Designing a minibinder against a DUF4065 domain-containing protein

Our target is a DUF4065 domain-containing protein from an unclassified Nitrosopumilus, and we may be looking at just one domain of it.

Here is the target: MTASDYPNLLFILQDLTIGGRTRIQKYGFQIYQHYKDELQEHDFYSDWKPYHFGPYSQRLAVDLSSAVDHGYIQVDDGMNEDSKYKQYCLGIKGRNAYRSLLADNPFLNDIHELLVSLQRQSLMKILKQIYLDYPQYTVQSQIKHKITD

And here is the 94-residue starting binder: SSADEALEALEEVLLELLASDPDDRELIYAFLQELRKQPRRSSSSSSNGSSNSSMRRLAARLIRRFESSSGAVSATERQLFRFMLSSVLDELSA

Predicted starting complex, target first:
């Protein structure tokens, strides 16, 4: 089961369709924070650094791009003509790998509950919650912005 | 790049707002159209002060609209939205 090329992306995407790379990054971060002990043996994304809008993993970003290129993850531009944003879900290779991973790792059901909860929140609310709960990942801890009139 | 991450994050927030708020659709769409003109291209071919000025004006309107909504938006969410807009506009001015 650890022979999959992108095992840690399977923990994040599972059977979901996730609307954008920022959501994927923040989901990965929340999974890491809540399940780091369970994920230690899987070498889950641990390289979280403060970026403009909270924690960001470069390993995750590289893996995501590579997984799309290799057919593990499928990307659609969305169906709404007025709102185009990318929808990420497992492709055929990824779904086959996920089924095997789930059989070997039943704690994925607990992660799934966390992910479903996050899917019900707006991205602004997710970012706000990270801003409040994890200030060490908000490199701009002081908000010093005015919109110039 | 880091600037690309900031642009993408703001775009994702705006797309979610566009899908959920039909009353502000035209304003959100106008800003998104300006934002999508900012690819990772050289600034010599596509940037000008008029475009950046237009985005700052639209951003101010978005902020006023967001703050005047039914009060479901927390003060922290308003501060974060201002921060996101300012950060992206500063990156585009560089």
């Amino acid at each position: 089961m650890t022979a999959s090329d992108y095992p840690n992306l399977l923990f994040i995407l599972q059977d979901l369709t996730i609307g954008g790379r920022t959501r994927i990054q923040k989901y990965g971060f929340q999974i890491y924070q809540h399940y780091k002990d369970e994920l230690q043996e899987h070498d889950f994304y641990s390289d979280w650094k403060p970026y403009h809008f909270g924690p960001y993993s470069q390993r995750l970003a590289v893996d995501l791009s590579s997984a799309v290129d290799h057919g593990y993850i499928q990307v659609d531009d969305g169906m709404n003509e007025d709102s185009k944003y990318k929808q990420y879900c497992l492709g055929i290779k990824g779904r086959n790998a996920y089924r095997s991973l789930l059989a070997d790792n039943p704690f994925l059901n607990d992660i799934h509950e966390l992910l479903v909860s996050l899917q019900r929140q707006s991205l602004m609310k997710i970012l706000k919650q990270i801003y409040l709960d994890y200030p060490q990942y908000t490199v701009q801890s002081q908000i010093k912005h005015k919109i110039t009139d | 790049s880091s600037a690309d991450e900031a642009l993408e994050a703001l775009e994702e927030v705006l797309l979610e707002l566009l899908a959920s708020d039909p009353d502000d659709r035209e304003l959100i769409y106008a800003f998104l159209q300006e934002l999508r003109k900012q690819p990772r291209r050289s600034s010599s071919s596509s940037s000008n002060g008029s475009s950046n000025s237009s985005m700052r004006r639209l951003a101010a309107r978005l902020i006023r609209r967001f703050e005047s909504s039914s009060g479901a938006v927390s003060a922290t969410e308003r501060q974060l939205f201002r921060f996101m807009l300012s950060s992206v506009l500063d990156e585009l001015s560089a």

The site on the target includes a polar stretch from Gly20 to Arg23, an aromatic loop carrying Tyr51, His52, Phe53 and Tyr56, and a helix where Leu123, Met124 and Leu127 lie beside Lys125 and Lys128. The binder meets these mainly with helices 1 and 4. Every structure and every effect on binding here comes from computational prediction rather than measurement. All substitutions are in the binder, and each variant is built on the running best, initially the starting design.

1. We begin with p.Glu16Tyr and p.Leu80Ile, which give a poorer predicted binder. In helix 1, Glu16 forms a salt bridge with target Arg23 and a hydrogen bond to the backbone of target Leu123. Tyrosine gives up both to lie against target Ser122 and Met124. In helix 4, Ile80 trades target Leu127 for Tyr131. The lost polar bonds are a plausible cause, though either substitution could contribute.

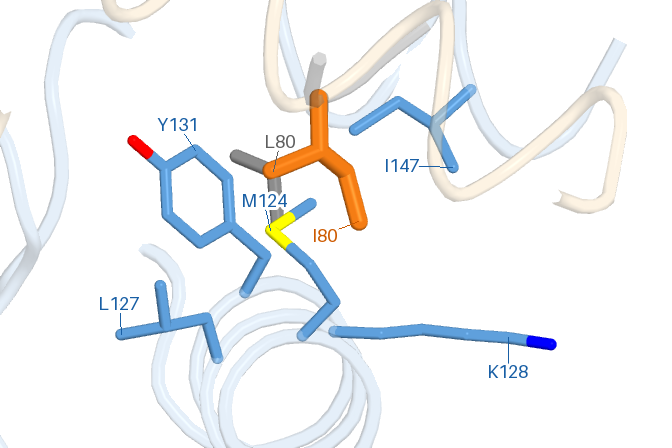
Here is p.Leu80Ile, with the old side chain in gray, the new in orange, and target residues including Met124, Leu127 and Tyr131 in blue. Here and below, any dashes link polar atoms that lie close in one sampled model; the text follows the consensus of the predictions, so the two can differ.

2. With p.Ala6Ser and p.Val88Ile, predicted affinity is lower. Ala6 rests on target His52 and Phe53, while serine keeps only His52. Ile88 makes fuller contact with that phenylalanine than valine does, but binder Phe83 leaves it. A small polar group may suit this aromatic surface poorly.

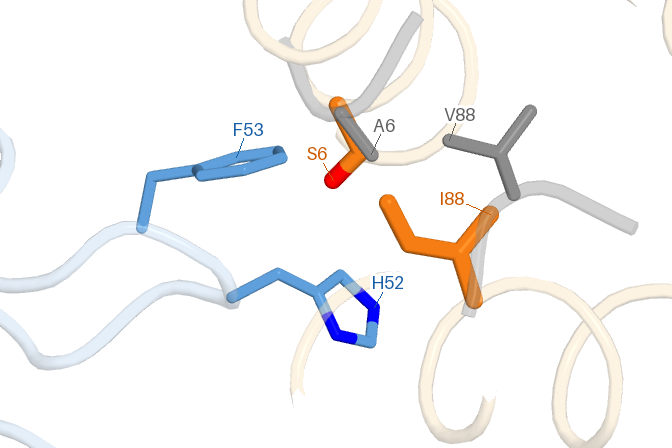
We see p.Ala6Ser and p.Val88Ile beside target His52 and Phe53.

3. Combining p.Leu18Asn, p.Ala60Leu, p.Glu77Lys and p.Glu91Gln brings a large predicted loss. The binder can no longer be placed reliably. Beforehand, Glu77 touches target Lys128 and Glu91 hydrogen-bonds to target His52, so charge repulsion at Lys77 is one possibility. Leu18 and Ala60 have no steady target partners, but changing them might disturb the fold.

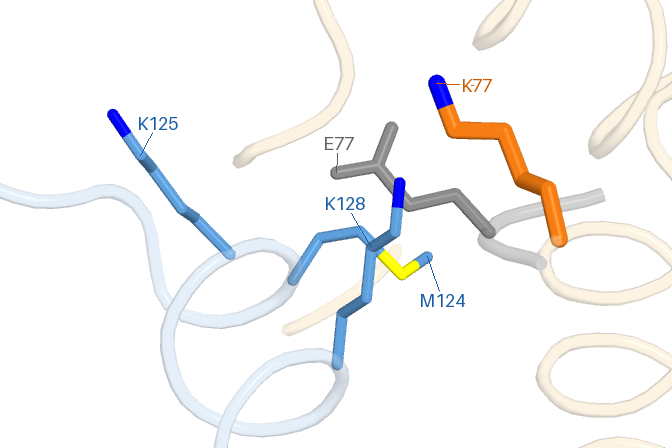
This is p.Glu77Lys with target Met124, Lys125 and Lys128.

4. The pair p.Glu12Asp and p.Glu16Asp is expected to enhance affinity. Both helix 1 acids become one carbon shorter. Asp12 still hydrogen-bonds to the side chain and backbone of target Thr22, and Asp16 keeps the bonds to target Arg23 and Leu123. Shorter side chains may sacrifice less freedom in making these interactions. Binder Thr76 and Glu77 also pick up target Ile147 and Lys125, respectively. We carry both substitutions forward in the new running best.

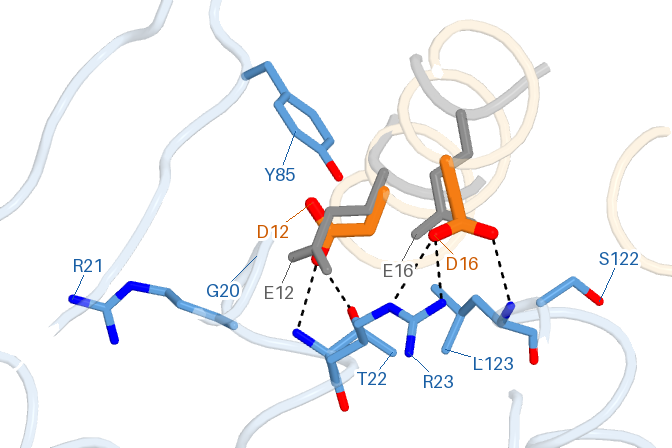
Target Gly20 to Arg23 and Leu123 surround p.Glu12Asp and p.Glu16Asp.

5. Next come p.Ala9His, p.Asp16Ser, p.Arg36Asn and p.Ser87Leu, together predicted to be very harmful. With no trustworthy complex, we have only the old contacts. Ala9 and Ser87 touch target Phe53, which larger residues might crowd, and Arg36 in helix 2 grazes target Tyr85. Serine also lacks the charge that pairs Asp16 with target Arg23.

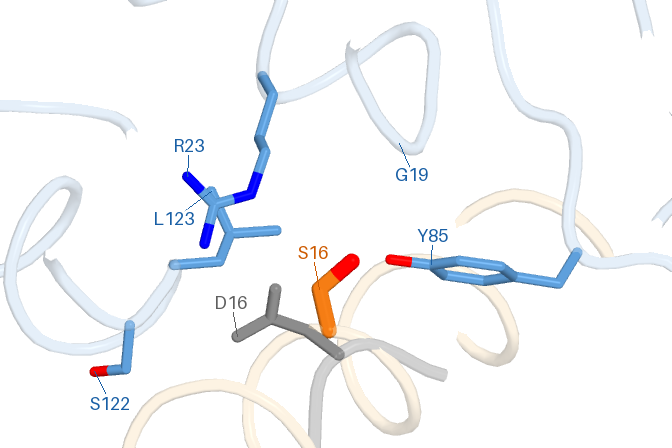
Overlaid on the earlier design's pose, p.Asp16Ser appears near target Arg23 and Leu123.

6. The variant with p.Asp16Met and p.Ala75Arg is a far poorer predicted binder, and its placement is uncertain. Ala75 only brushes target Asp149, whereas Asp16 bonds to target Arg23 and the Leu123 backbone. Suspicion falls on the uncharged methionine, although its effect is not isolated.

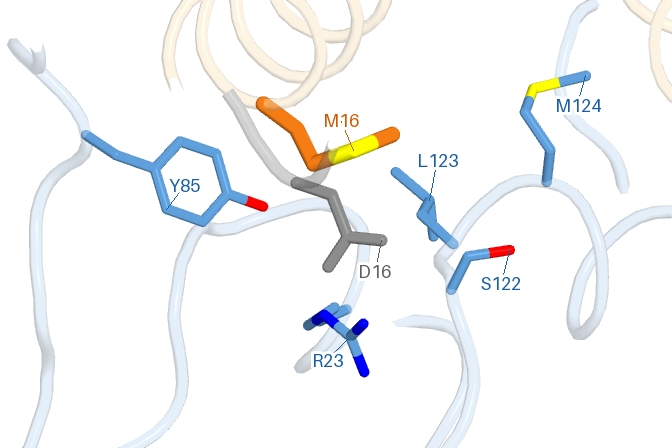
Here p.Asp16Met is drawn with target Arg23, Leu123 and Met124.

7. Predicted affinity is much lower with p.Val13Arg and p.Asp16Lys, and no dependable binding mode emerges. Val13 ordinarily sits against target Leu123 and Met124, a greasy setting for an arginine. Lys16 would bring a positive charge toward target Arg23, so both substitutions look chemically mismatched.

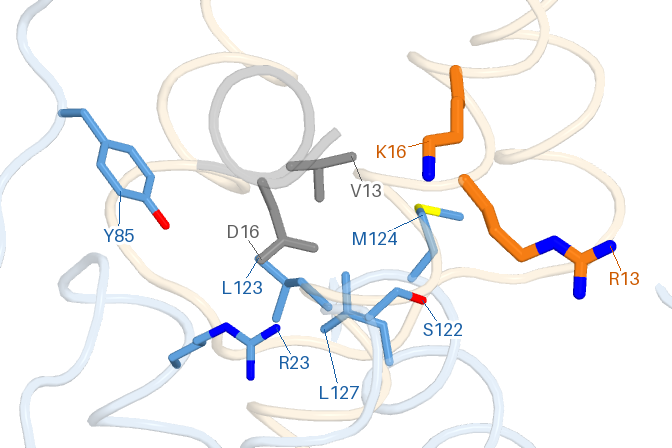
We see p.Asp16Lys and p.Val13Arg laid onto the earlier pose, near target Arg23, Leu123 and Met124.

8. Now take p.Glu5Gln, p.Glu8Asp, p.Phe81Leu and p.Phe83Trp, which are expected to reduce affinity. Gln5 stays on target Tyr51 and Tyr56, Asp8 forms a salt bridge with target Arg21, and Trp83 hydrogen-bonds to target Gln140. However, Leu81 scarcely reaches target Met124, and binder Glu77 and Leu80 lose target Lys125 and Lys128, respectively. Looser helix 4 packing may outweigh the new polar bonds.

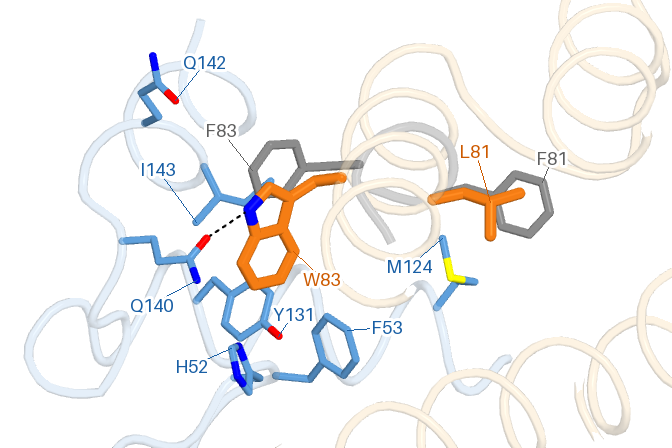
This view shows p.Phe83Trp and p.Phe81Leu with target Phe53, Met124 and Gln140.

9. For p.Asp12Ser with p.Ala75Gly, the predicted loss is large, leaving the bound arrangement unresolved. Asp12 accepts hydrogen bonds at target Thr22, near the start of a helix, where exposed backbone NH groups welcome negative charge. Serine probably cannot match that. Ala75 hardly meets the target, but glycine could destabilize helix 4.

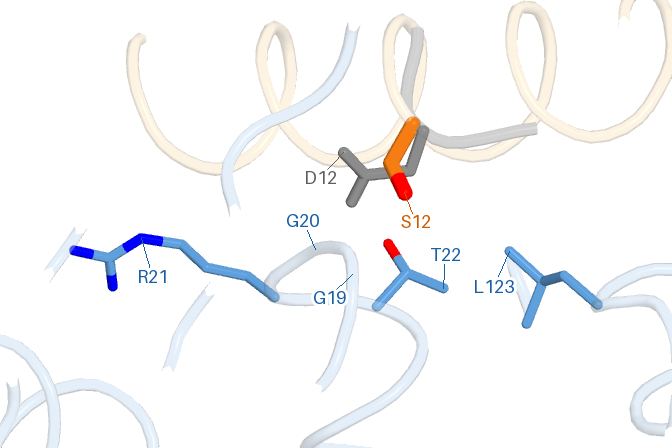
Target Gly20, Arg21 and Thr22 frame p.Asp12Ser.

10. Together, p.Ala9Tyr, p.Glu77Asp, p.Leu80His and p.Glu91Arg are predicted to be severely harmful, yielding no credible complex. Leu80 nestles among target Met124, Leu127, Lys128 and Tyr131, where polar histidine may fit badly. But Ala9 also touches target Phe53, Glu77 lies along the target's lysines, and Glu91 bonds to target His52, so we cannot assign the blame.

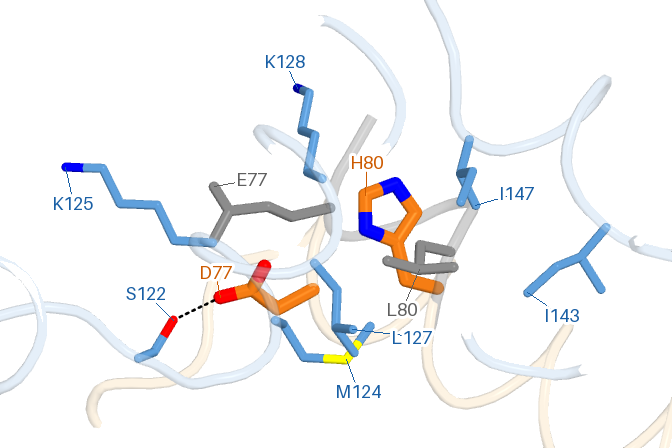
Here are p.Leu80His and p.Glu77Asp with target Met124, Lys125, Leu127 and Lys128.

11. In helix 4, p.Thr76Tyr and p.Met84Val are expected to reduce affinity sharply. Where this variant sits is unclear. In the running best, Thr76 touches target Lys128 and Ile147 and hydrogen-bonds to Asp149, while Met84 spans target Phe53 and Leu127. Valine may be too short to bridge that gap, and tyrosine may crowd its neighbors.

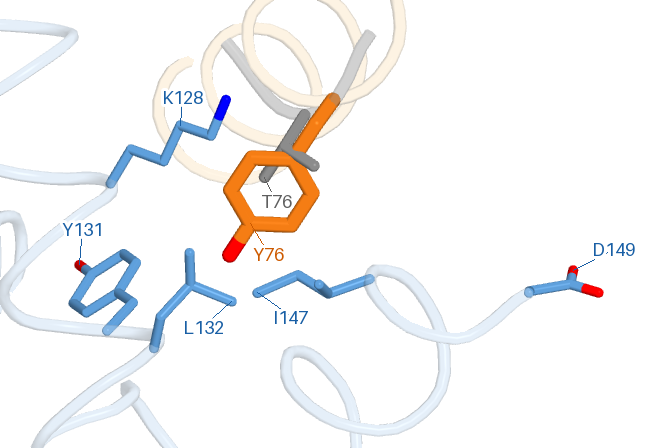
We see p.Thr76Tyr among target Lys128, Ile147 and Asp149.

12. The substitutions p.Ser2Asn, p.Ala9Asn, p.Leu80Trp and p.Glu91His make a much poorer predicted binder. It shifts, and none of the new residues holds a consistent target contact. Gone are the bonds from Ser2 and Glu91 to target His52, along with the packing of Ala9 and Leu80. Tryptophan's bulk could contribute to the displacement.

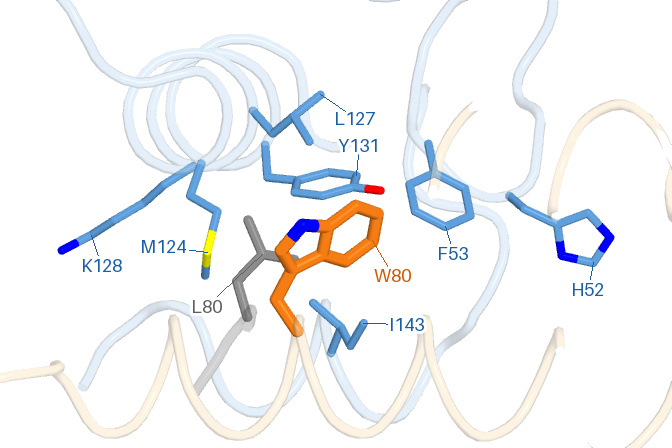
This is p.Leu80Trp with target Met124, Leu127 and Tyr131.

13. With p.Ala6Lys, p.Glu77Trp, p.Gln79Leu and p.Phe83Ile, we get a predicted loss. Lys6 and Ile83 keep their predecessors' partners, and Leu79 settles against target Lys146. Trp77, however, retains target Met124 while losing Lys125 and Lys128, which suggests that an acid suits that basic patch better.

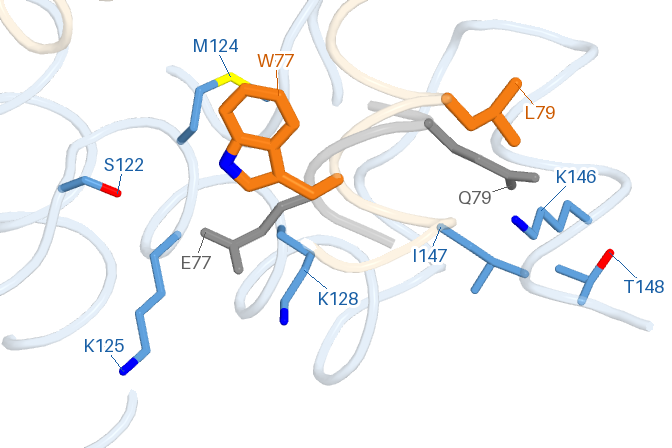
Target Met124, Lys125, Lys128 and Lys146 accompany p.Glu77Trp and p.Gln79Leu.

14. With p.Ala6Met, p.Leu10Met, p.Val73Leu and p.Thr76Asp, predicted affinity is higher. Met6 stays on target His52 and Phe53, and Met10 just reaches the latter. From a binder loop, Leu73 adds hydrophobic contact with target Met124. Asp76 gives up target Ile147 and Asp149 but remains against Lys128, where its charge may help. No single substitution can claim the gain, and all four pass into the new running best.

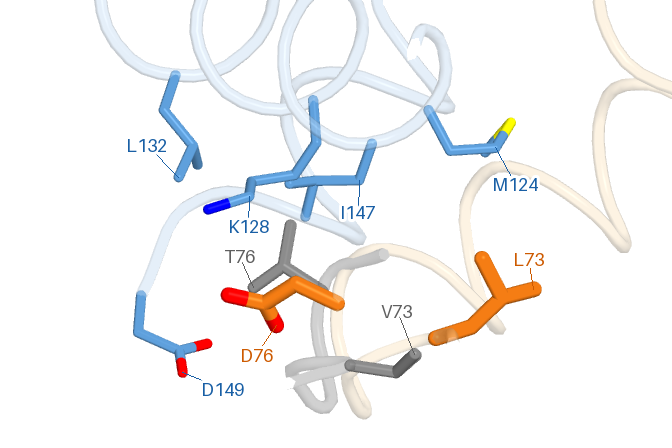
Here p.Thr76Asp and p.Val73Leu appear with target Met124, Lys128 and Ile147.

15. Introducing p.Glu5Leu, p.Asp12Gln, p.Asp16Ser and p.Phe81Met causes a large predicted loss. Leu5 and Met81 preserve the old contacts, but the binder moves. Gln12 bonds to the backbone of target Gly19 instead of Arg21 and Thr22, and Ser16 merely skims target Ser122. Binder Glu8 takes over the backbone bonds vacated by position 12, apparently without making up for the missing aspartates.

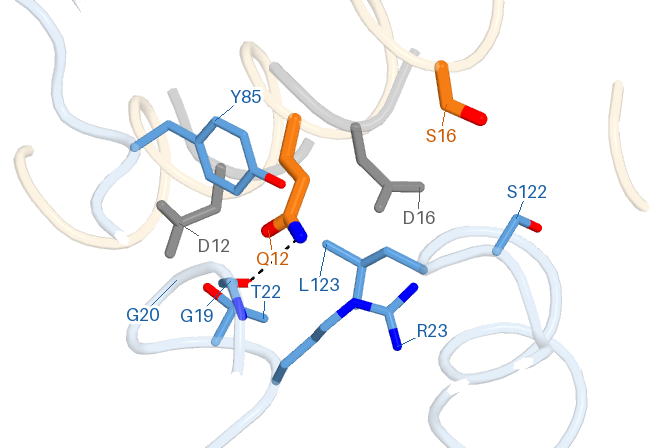
We see p.Asp12Gln and p.Asp16Ser near target Gly19, Thr22, Arg23 and Ser122.

16. The pair p.Ala9Gln and p.Met84Phe is predicted to be harmless, with no clear gain. Gln9 keeps target Phe53 and adds Thr22, while Phe84 keeps methionine's partners and adds target Tyr131. Meanwhile, target Phe53 exchanges binder Phe83 and Ser87 for Met10 and Val13, so gains and losses may cancel. The running best is unchanged.

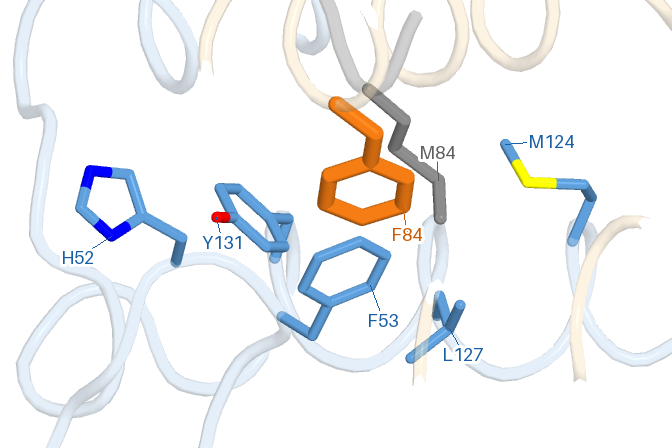
Target Phe53, Met124, Leu127 and Tyr131 surround p.Met84Phe.

17. Pairing p.Met6Ile with p.Ala9Arg leaves predicted affinity far lower. Ile6 still touches target His52 and Phe53. Arg9 extends beyond alanine's contact with target Phe53 to Tyr51 and Tyr56, but brings its charge close to target Lys26. Since glutamine is accommodated here, repulsion seems a likelier explanation than size alone.

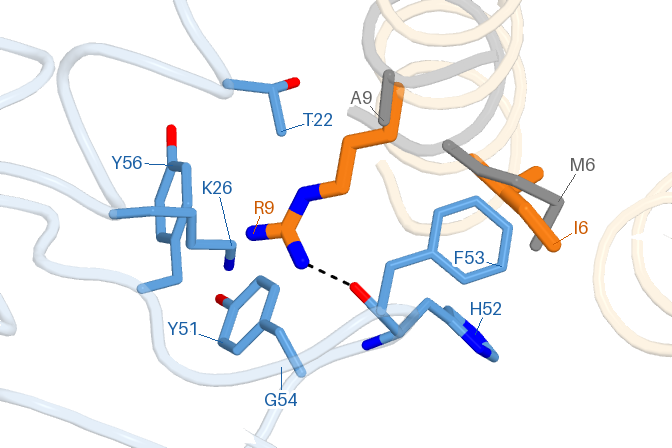
This view shows p.Ala9Arg and p.Met6Ile with target Lys26, His52, Phe53 and Tyr56.

18. In helix 1, p.Glu5Arg, p.Ala9Ser, p.Leu15Pro and p.Leu18Phe are predicted to be strongly harmful, and no reliable docking results. Beforehand, Glu5 and Ala9 lie on the target's aromatic loop, Leu15 touches target Tyr85, and Leu18 has no regular partner. Proline may break the helix between Asp12 and Asp16, though the other substitutions could matter too.

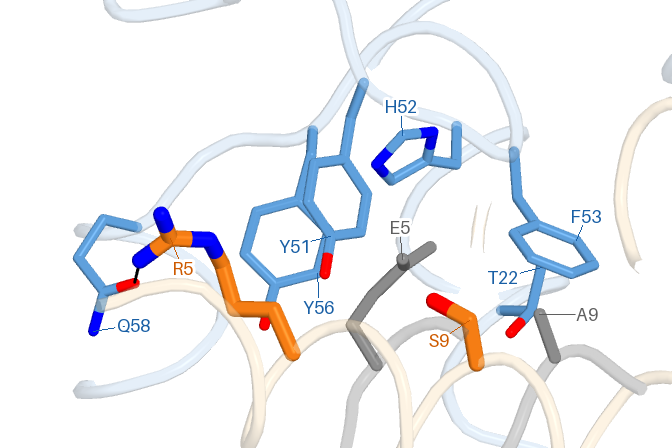
Here are p.Glu5Arg and p.Ala9Ser beside target Tyr51, Phe53 and Tyr56.

The best design overall is variant 14, a better predicted binder than the start. It carries p.Glu12Asp and p.Glu16Asp, plus p.Ala6Met, p.Leu10Met, p.Val73Leu and p.Thr76Asp.

Here is its sequence: SSADEMLEAMEDVLLDLLASDPDDRELIYAFLQELRKQPRRSSSSSSNGSSNSSMRRLAARLIRRFESSSGALSADERQLFRFMLSSVLDELSA

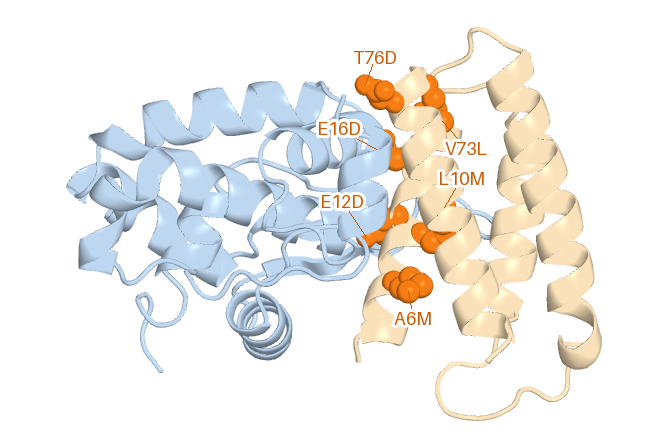
The whole final complex shows the target in pale blue, the binder in pale orange, and side chains that differ from the start as orange spheres.

So what does this target want? The predictions favor acids at binder positions 12 and 16, with a pair of aspartates preferred to a pair of glutamates. One meets the backbone of target Arg21 and Thr22, and the other links target Arg23 with the Leu123 backbone. They also favor nonpolar cover for target Phe53, Met124 and Leu127, supplied by binder Met6, Ala9, Val13, Leu73, Leu80, Phe81, Phe83 and Met84. Glutamine at 9 and phenylalanine at 84 are tolerated together, and acids at 76 and 77 appear to suit the target's lysines.

The predictions disfavor variants that remove either helix 1 aspartate's charge, put positive charge at binder positions 9, 13, 16 or 77, replace Leu80, shorten Met84, or place proline within helix 1. Because the substitutions always come in groups, each of these preferences remains an inference.